Target, a LysR substrate-binding domain-containing protein from Pseudomonas: MYSLTVKTVPQLIMGLKIRRSELNIDLILGSNIDLLYKLKNMEVDAMLVSLDESTNDPDCEHLALFSDDIFLAVPTDSPFAEHHEVDLSDLREATFITLTQGFATHRDGVRVFQQAGFEPKVAMQVNDIFTLLSMVSSGVGYALLPGRIAAVYENRVRLIPLQSRYRMQQHIGVVFLKSKERDPNLLALLAECRMYANRLLEQAT

Starting minibinder, 70 residues: HKTREELLAEGIDFFERMARNAPNQDTLDFYTIAARELAKTGDDRLLQFALFLKSQEDPPKGWKIGINPF

Backbone model:
Amino acid sequence: MYSLTVKTVPQLIMGLKIRRSELNIDLILGSNIDLLYKLKNMEVDAMLVSLDESTNDPDCEHLALFSDDIFLAVPTDSPFAEHHEVDLSDLREATFITLTQGFATHRDGVRVFQQAGFEPKVAMQVNDIFTLLSMVSSGVGYALLPGRIAAVYENRVRLIPLQSRYRMQQHIGVVFLKSKERDPNLLALLAECRMYANRLLEQAT
Amino acid sequence: HKTREELLAEGIDFFERMARNAPNQDTLDFYTIAARELAKTGDDRLLQFALFLKSQEDPPKGWKIGINPF
Repeated sequence: MYSLTVKTVPQLIMGLKIRRSELNIDLILGSNIDLLYKLKNMEVDAMLVSLDESTNDPDCEHLALFSDDIFLAVPTDSPFAEHHEVDLSDLREATFITLTQGFATHRDGVRVFQQAGFEPKVAMQVNDIFTLLSMVSSGVGYALLPGRIAAVYENRVRLIPLQSRYRMQQHIGVVFLKSKERDPNLLALLAECRMYANRLLEQAT
Repeated sequence: HKTREELLAEGIDFFERMARNAPNQDTLDFYTIAARELAKTGDDRLLQFALFLKSQEDPPKGWKIGINPF
């Protein structure tokens, strides 16, 4: 969320504006299911989303941008806060806070715990990311969260990498209709996305 | 000719208005984060993004990008 909001979307939009200087751009925020419905009814022209089964539609194509890892979110005073990585099996007795089932982050968290071979002790489920981060920062429990939300509470919450055997990634990408693949505005957006993805890949090497 | 401080105030105000008038939680969170970061850092790209979106407020007919932040 944070990096998507403050880095990715502003960069793509301002780059798109440069390529298509007369273009007005509207942002429509929503779930994958709601946005896919709108895409198929031409109520949105492209989707920037975490790719999942709901975005697999025979009428659509996608362009992958980058991957976003799932991290352990801890209070800054946690014993784990200075660790380079965490073995999730060390947290069998720890208390967790989760998002509700409607979030991709909930689904991905469930998969991570399945990989670790245990069900977490859950203090509560919340439907709001700020509430979740507030409870983590207060020491109510830990959470599994994507890296793109890290800086919302960077002074109060630390994100600690999981050991590679628990690695879970969300794949951020653009989804569009095959029938619209030659739209000049879409082609300009895809060009910006390819440049953005290449810059991220170069920084990783 | 507006000062940088006046432009920052306009950009922050725009993001805050978008958050207050948000039709759903995803929109609220998106613009709340944007407002916080612009106020904290004064980042030029984020400011330009805010002012661009503000300049389009009336007419609403743009090319539409759907975003799922989660």

The site combines a helical surface with exposed strand edges. The binder's second and third helices cover a largely nonpolar patch that includes target Val9, Pro10, Ile13, Leu27 and Leu29. Binder residues 63 to 67 form a strand that makes backbone hydrogen bonds with target residues 24 to 30 on one side and 45 to 48 on the other. All structures and outcomes here are computed predictions, untested by experiment.

Each design is made from, and compared with, the best so far, called the baseline. Edits always refer to binder residues.

## Design 1: Trp63Asp/Ile67Leu

Both edits lie in the binder's strand. Trp63 rests against target Leu16, Leu23, Leu186 and Leu189 and hydrogen-bonds to target Asp183, while Ile67 touches target Val9, Leu27 and Leu29. Compared with the baseline, this binder shows a large loss of predicted affinity. No reliable binding arrangement emerges. Putting a charge among leucines is a plausible cause, but the two edits cannot be separated.

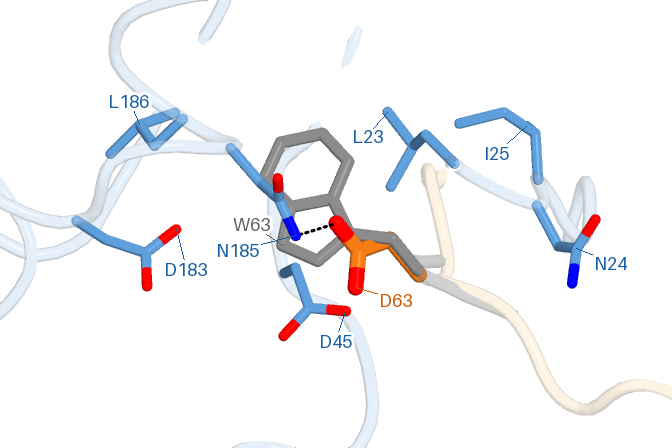
Trp63Asp near target Leu23, Asp45, Asp183 and Leu186, with the old side chain gray, the new one orange and target residues blue. These views use one predicted model apiece and draw its polar contacts as dashes; the text goes by what most predictions agree on, which may be fewer bonds.

## Design 2: Gln56Val/Trp63Thr

Gln56, in the binder's third helix, touches target Asn24 and hydrogen-bonds to the backbone of target Ile25; Trp63 fills the leucine-lined pocket. For predicted binding, Gln56Val/Trp63Thr is highly detrimental. The binder again cannot be placed with confidence. Valine has no hydrogen-bonding side chain and threonine is much smaller than tryptophan, so either may contribute.

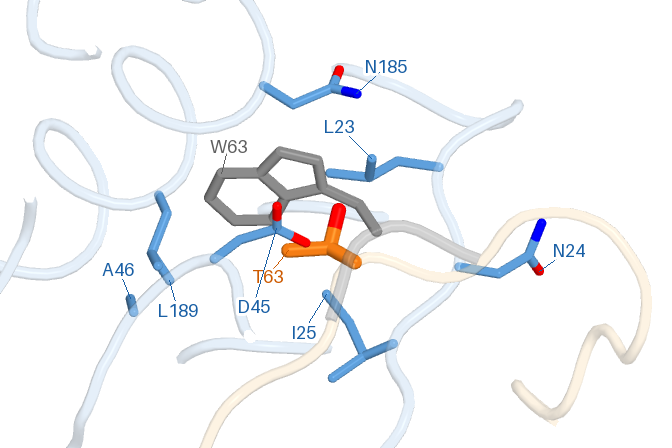
Trp63Thr near target Leu23, Asp45, Asn185 and Leu189.

## Design 3: Trp63His

Trp63 alone changes, giving up its large ring among the target leucines for a smaller, more polar one. The edit is predicted to make the binder far inferior to the baseline. His63 keeps its backbone bonds and hydrogen-bonds to target Asp45, but does not reach target Leu16, Leu186 or Leu189. Binder Gly62 and Lys64 also lose backbone bonds, suggesting that a poorly filled pocket loosens the neighboring strand.

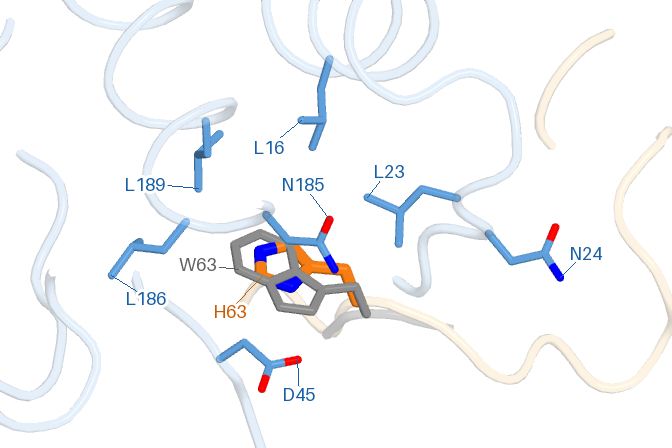
Trp63His among target Leu16, Leu23, Asp45, Leu186 and Leu189.

## Design 4: Trp63Lys

A flexible, positive side chain replaces the tryptophan that spans the target leucines and Asp183. As modelled, the binder underperforms the baseline by a wide margin. Lys63 forms a salt bridge with target Asp183 but misses the same leucines as histidine. Charge pairing apparently cannot make up for the lost nonpolar packing.

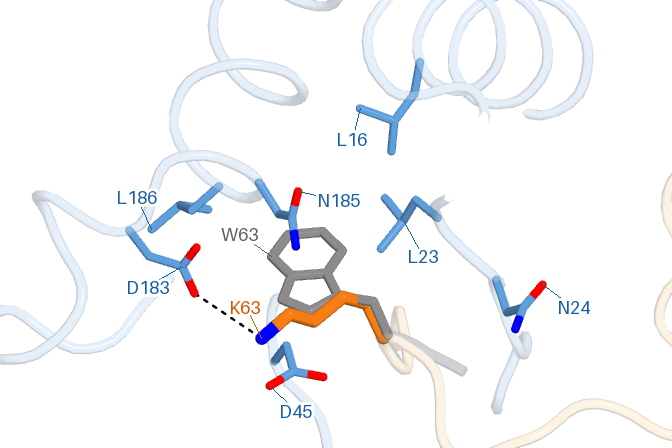
Trp63Lys with target Leu16, Leu23, Asp45, Asp183 and Leu186.

## Design 5: Arg45Tyr

Arg45, in the binder's third helix, touches target Pro10 and hydrogen-bonds to target Gln11. With tyrosine there, the binder is expected to bind about as well as before. Its modelled position shifts, however: Tyr45 meets target Phe176, Leu187 and Leu190, and several contacts with target Leu29 disappear. The tie therefore says little about tyrosine at the original site, and the edit is not kept.

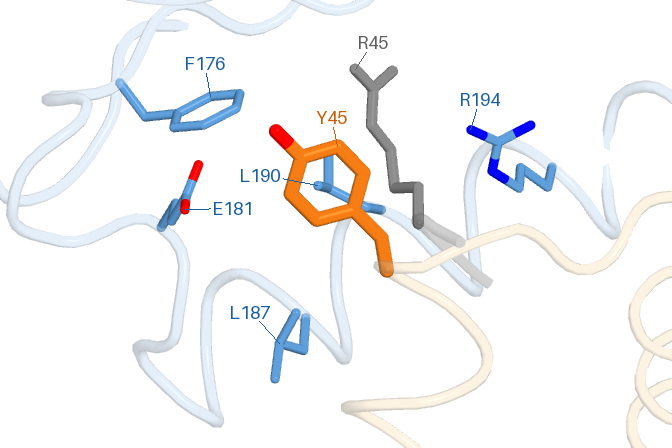
Arg45Tyr near target Phe176, Leu187 and Leu190, with the old binder overlaid on the new pose.

## Design 6: Trp63Phe/Lys64Arg

Next to the pocket-filling Trp63, binder Lys64 touches target Val44 and forms a salt bridge with target Asp26. The predicted affinity of the double variant comes out about even with the baseline, which stays in place. Phe63 retains target Leu23, Leu186 and Leu189, while Arg64 pairs with target Asp45. A nonpolar aromatic ring seems to preserve the important packing, although the arginine could be offsetting some loss.

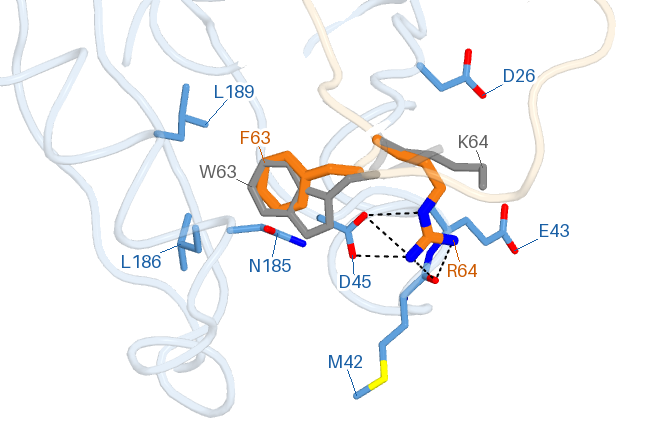
Trp63Phe/Lys64Arg with target Asp26, Glu43, Asp45, Leu186 and Leu189.

## Design 7: Thr27Trp

Thr27, in the binder's second helix, lies against target Leu29. Relative to the baseline, the binder carrying Thr27Trp shows a large drop in computed affinity. The tryptophan adds contacts with target Leu27 and Ile28, but binder Asn24 loses its hydrogen bond to the target Leu29 backbone, and binder Phe30 leaves target Val9. The bulky ring probably wedges its neighbors away from the target.

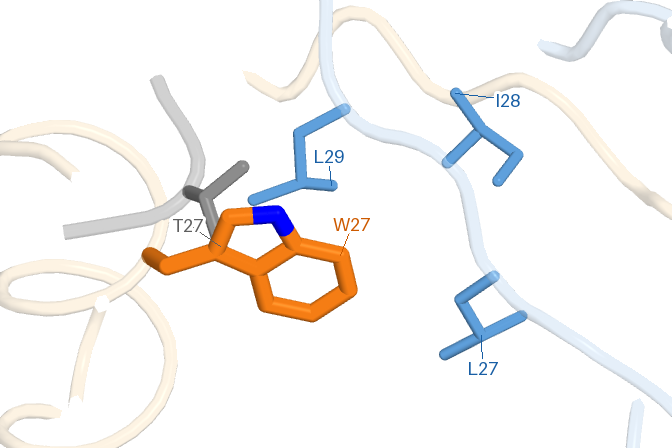
Thr27Trp beside target Leu27, Ile28 and Leu29.

## Design 8: Phe30Asp

Phe30, a turn further along that helix, covers target Thr5, Val9, Leu27 and Leu29. For modelled binding, Phe30Asp is strongly detrimental. The aspartate hydrogen-bonds to target Thr5 but gives up target Val9 and Leu27, and nearby binder residues lose contacts too. A carboxylate is costly to remove from water, and this greasy patch likely offers little in return.

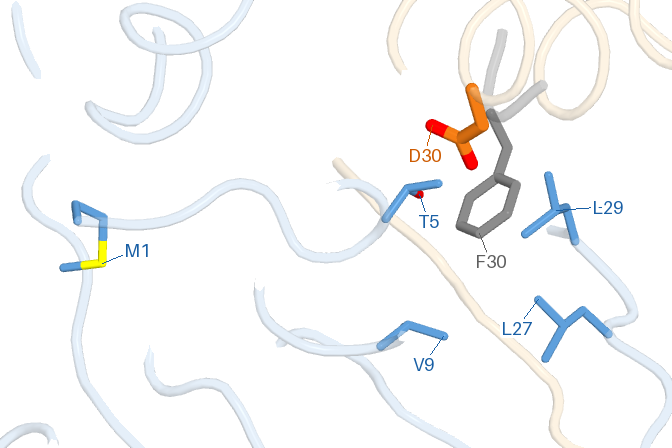
Phe30Asp with target Thr5, Val9, Leu27 and Leu29.

## Design 9: Asp26His

Binder Asp26, near the start of the second helix, touches only target Leu29. Asp26His is predicted to make the binder superior to the baseline, and this design takes its place. The histidine keeps that contact, extends to target Gly30, Ser31 and Phe103, and hydrogen-bonds to the backbone of target Gly102. The ring probably helps by reaching loops that the short aspartate leaves untouched.

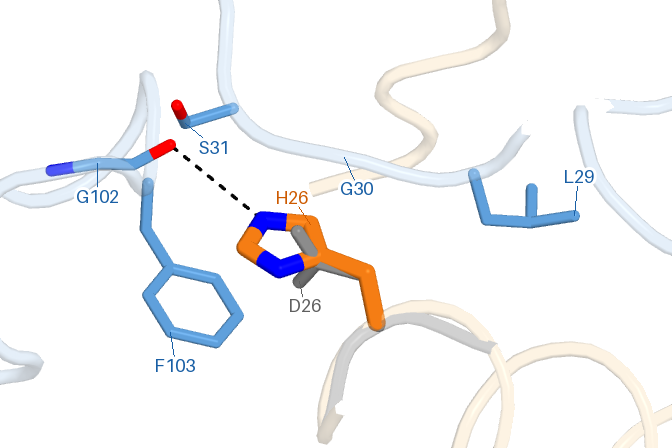
Asp26His with target Leu29, Gly30, Ser31, Gly102 and Phe103.

## Design 10: Arg45Glu

This edit reverses the charge of binder Arg45, which in the new baseline rests on target Pro10 and Gln11. In the prediction, the binder performs like the baseline, and the edit is dropped. Glu45 touches and hydrogen-bonds to target Gln11. The sign of the charge seems to matter little beside these uncharged partners.

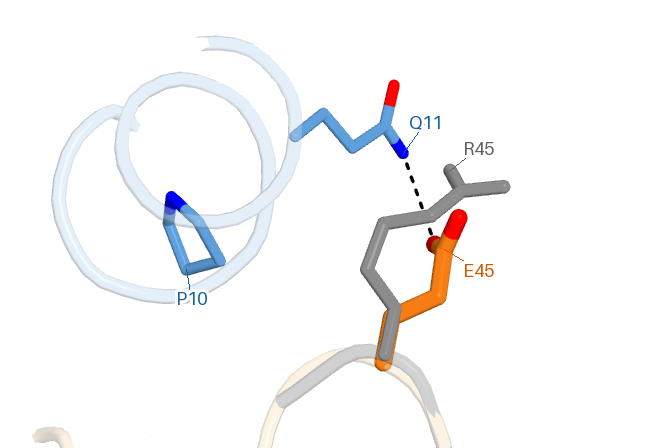
Arg45Glu beside target Pro10 and Gln11.

## Design 11: Arg45Ile/Pro59Asn

Binder Arg45 lies on target Pro10 and Gln11, whereas Pro59, in the loop before the binder's strand, has no consistent partner. With both edits, the binder is expected to bind better, and both join His26 in the baseline. Ile45 touches the same residues as the arginine, and Asn59 gains packing and a hydrogen bond with target Asn24. The benefit could come from the nonpolar side chain, the altered loop, or both.

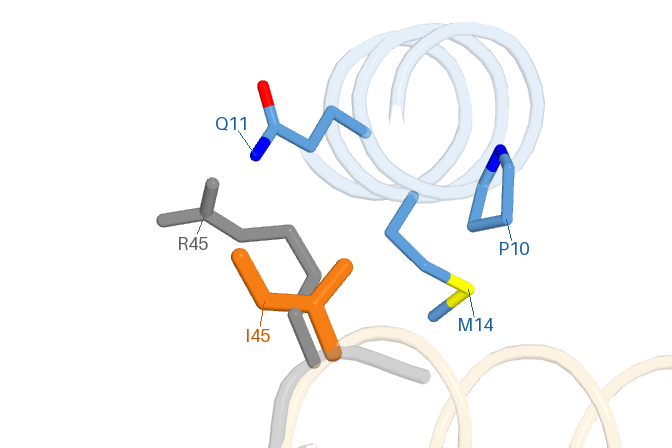
Arg45Ile with target Pro10, Gln11 and Met14.

## Design 12: Asn59His

Histidine replaces binder Asn59, which touches and hydrogen-bonds to target Asn24. The variant's computed affinity comes out level with the baseline, so Asn59 stays. His59 keeps the contact without the hydrogen bond, which suggests that this bond is not essential to the previous gain.

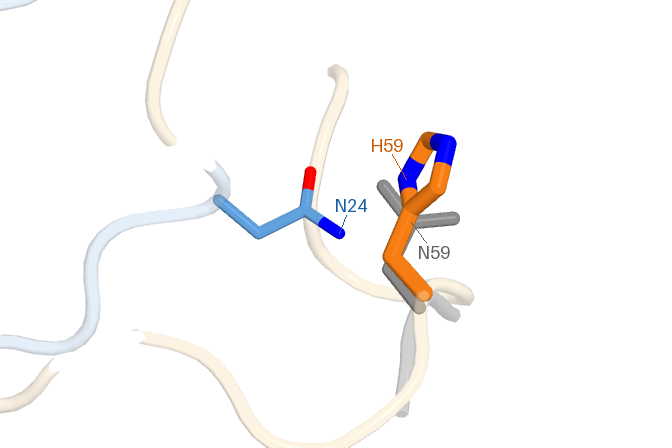
Asn59His beside target Asn24.

## Design 13: Glu37Phe

Glu37, in the binder's second helix, touches target Val6. Against the baseline, the binder carrying Glu37Phe shows essentially no change in predicted affinity, and the edit is not kept. Phe37 holds target Val6 and also reaches target Ala151. The contacts do not explain why this extra packing brings no benefit.

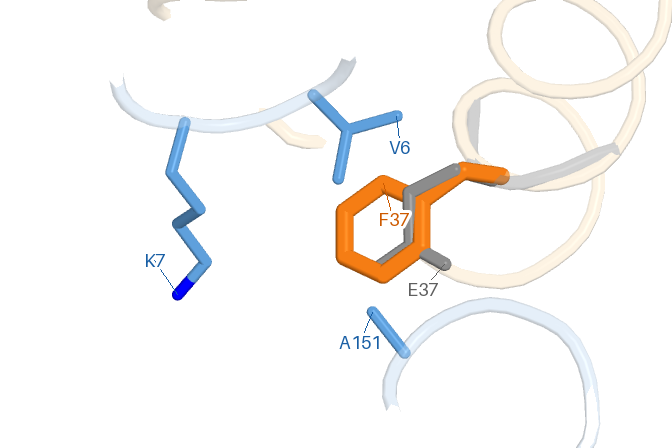
Glu37Phe with target Val6, Lys7 and Ala151.

## Design 14: Thr27Trp

Binder Thr27, still against target Leu29, now becomes tryptophan with His26 beside it. For predicted binding, the edit is detrimental. As in design 7, Trp27 spreads over target Leu27, Ile28 and Leu29 while binder Asn24 and Phe30 lose contacts. Binder His26 also parts from target Gly30. Crowding is a likely explanation in both backgrounds.

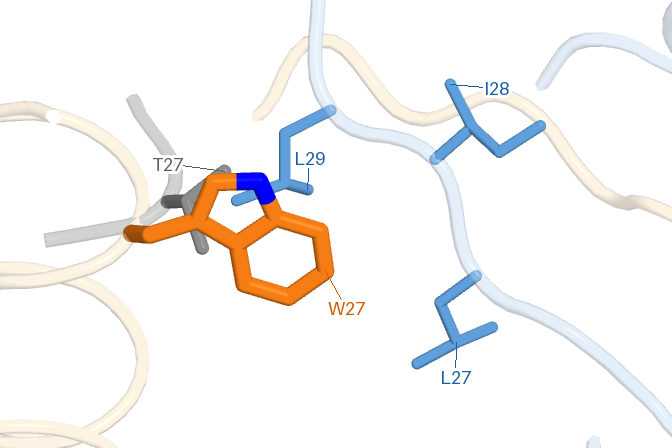
Thr27Trp against target Leu27, Ile28 and Leu29.

## Design 15: Thr32Gln/Trp63Glu

Thr32, in the binder's second helix, touches target Phe130, and binder Trp63 occupies the leucine pocket. The two edits are predicted to leave the binder inferior to the baseline. Gln32 keeps its partner, but Glu63 loses target Leu16, Leu186 and Leu189 and sits near the like charges of target Asp45 and Asp183. Given designs 3 and 4, position 63 is the likelier cause, though it is not isolated here.

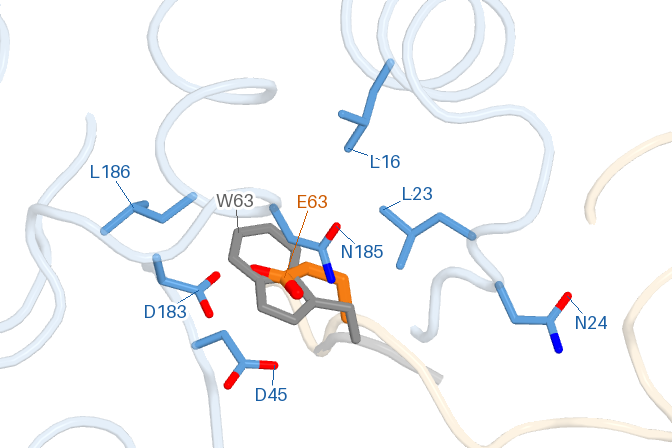
Trp63Glu with target Leu16, Leu23, Asp45, Asp183 and Leu186.

## Design 16: Gln25Met/Tyr31Leu

In the binder's second helix, Gln25 touches target Asp128, and Tyr31 only grazes target Leu27 and Leu29. As modelled, the edited binder performs like the baseline, which is retained. Met25 still meets target Asp128, while Leu31 makes no lasting contact. Neither original side chain appears critical.

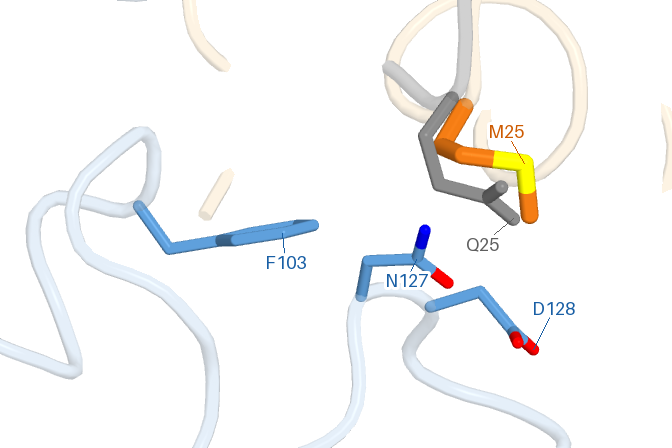
Gln25Met near target Phe103, Asn127 and Asp128.

## Design 17: Asp43Glu

Asp43, in the loop before the binder's third helix, forms a salt bridge with target Lys7. With the longer glutamate, predicted binding ends up about as good as before, and the baseline stands. The salt bridge disappears, as do backbone bonds between binder Phe70 and target Thr105, while binder Ile45 gains target Met14. These changes may be minor or may cancel.

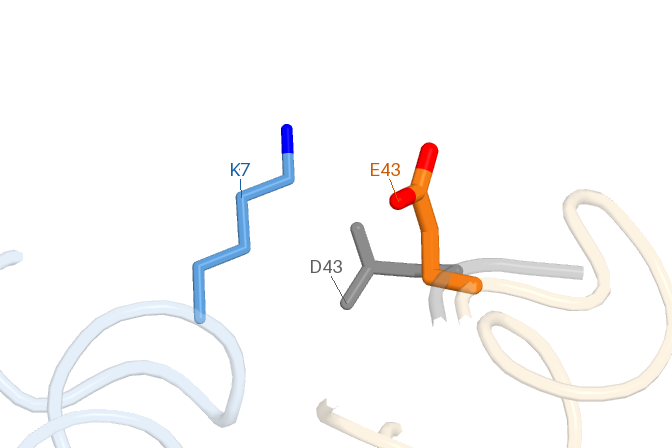
Asp43Glu near target Lys7.

## Design 18: Phe30Arg/Gln56Val

Binder Phe30 covers target Val9 and Leu29, and binder Gln56 hydrogen-bonds to the target Ile25 backbone. The predicted affinity of the double variant comes out far behind the baseline. There is no dependable model of the complex to inspect. A charge on the nonpolar patch would fit design 8, but Gln56Val is never tested alone and may share the blame.

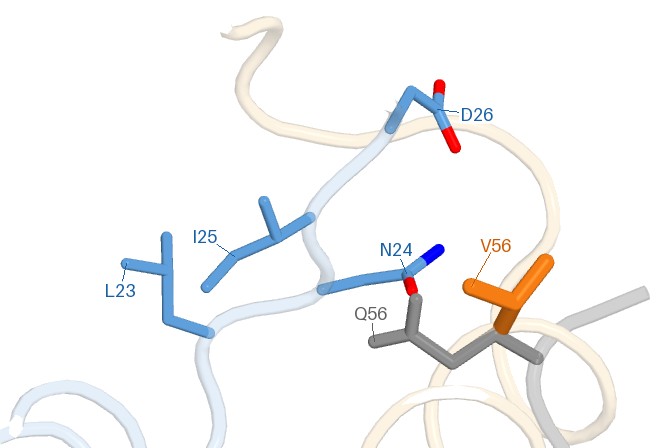
Gln56Val beside target Leu23, Asn24, Ile25 and Asp26.

## What the predictions favor

The best of the series is design 11, which carries Asp26His/Arg45Ile/Pro59Asn. Its interface is modelled with confidence, and it is predicted to bind far better than the starting binder.

Its sequence: HKTREELLAEGIDFFERMARNAPNQHTLDFYTIAARELAKTGDDILLQFALFLKSQEDNPKGWKIGINPF

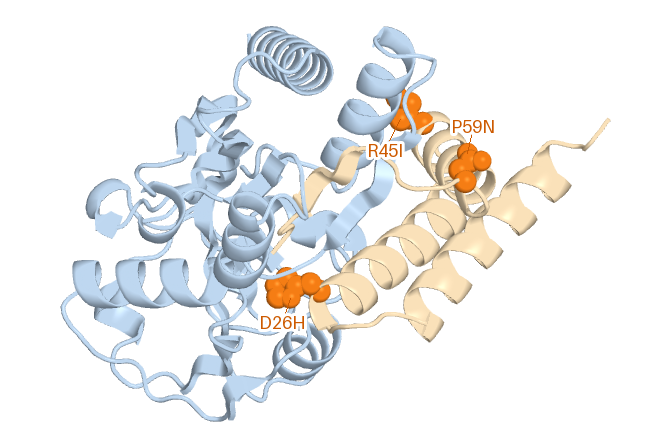
The whole final complex, with the target pale blue, the binder pale orange and the side chains from Asp26His/Arg45Ile/Pro59Asn as orange spheres.

The predictions favor a binder that pairs a strand with the target's strand edges and anchors it with a large, nonpolar aromatic residue at position 63. Tryptophan serves, as does phenylalanine alongside Arg64. Binder position 30 favors phenylalanine over target Val9 and Leu29, position 27 a compact residue such as threonine, and position 26 a histidine reaching toward target Phe103. Binder Phe49, Phe52 and Ile67 also cover nonpolar surface, though no design tests them individually.

Binder Ile45 and Asn59 are favored as a pair, with histidine about as good at 59, while positions 25, 31, 37 and 43 tolerate the changes tried. The predictions argue against small, polar or charged residues at 63, charge at 30, and bulk at 27. On this target, a new salt bridge or hydrogen bond is not expected to repay the loss of aromatic packing at 30 or 63.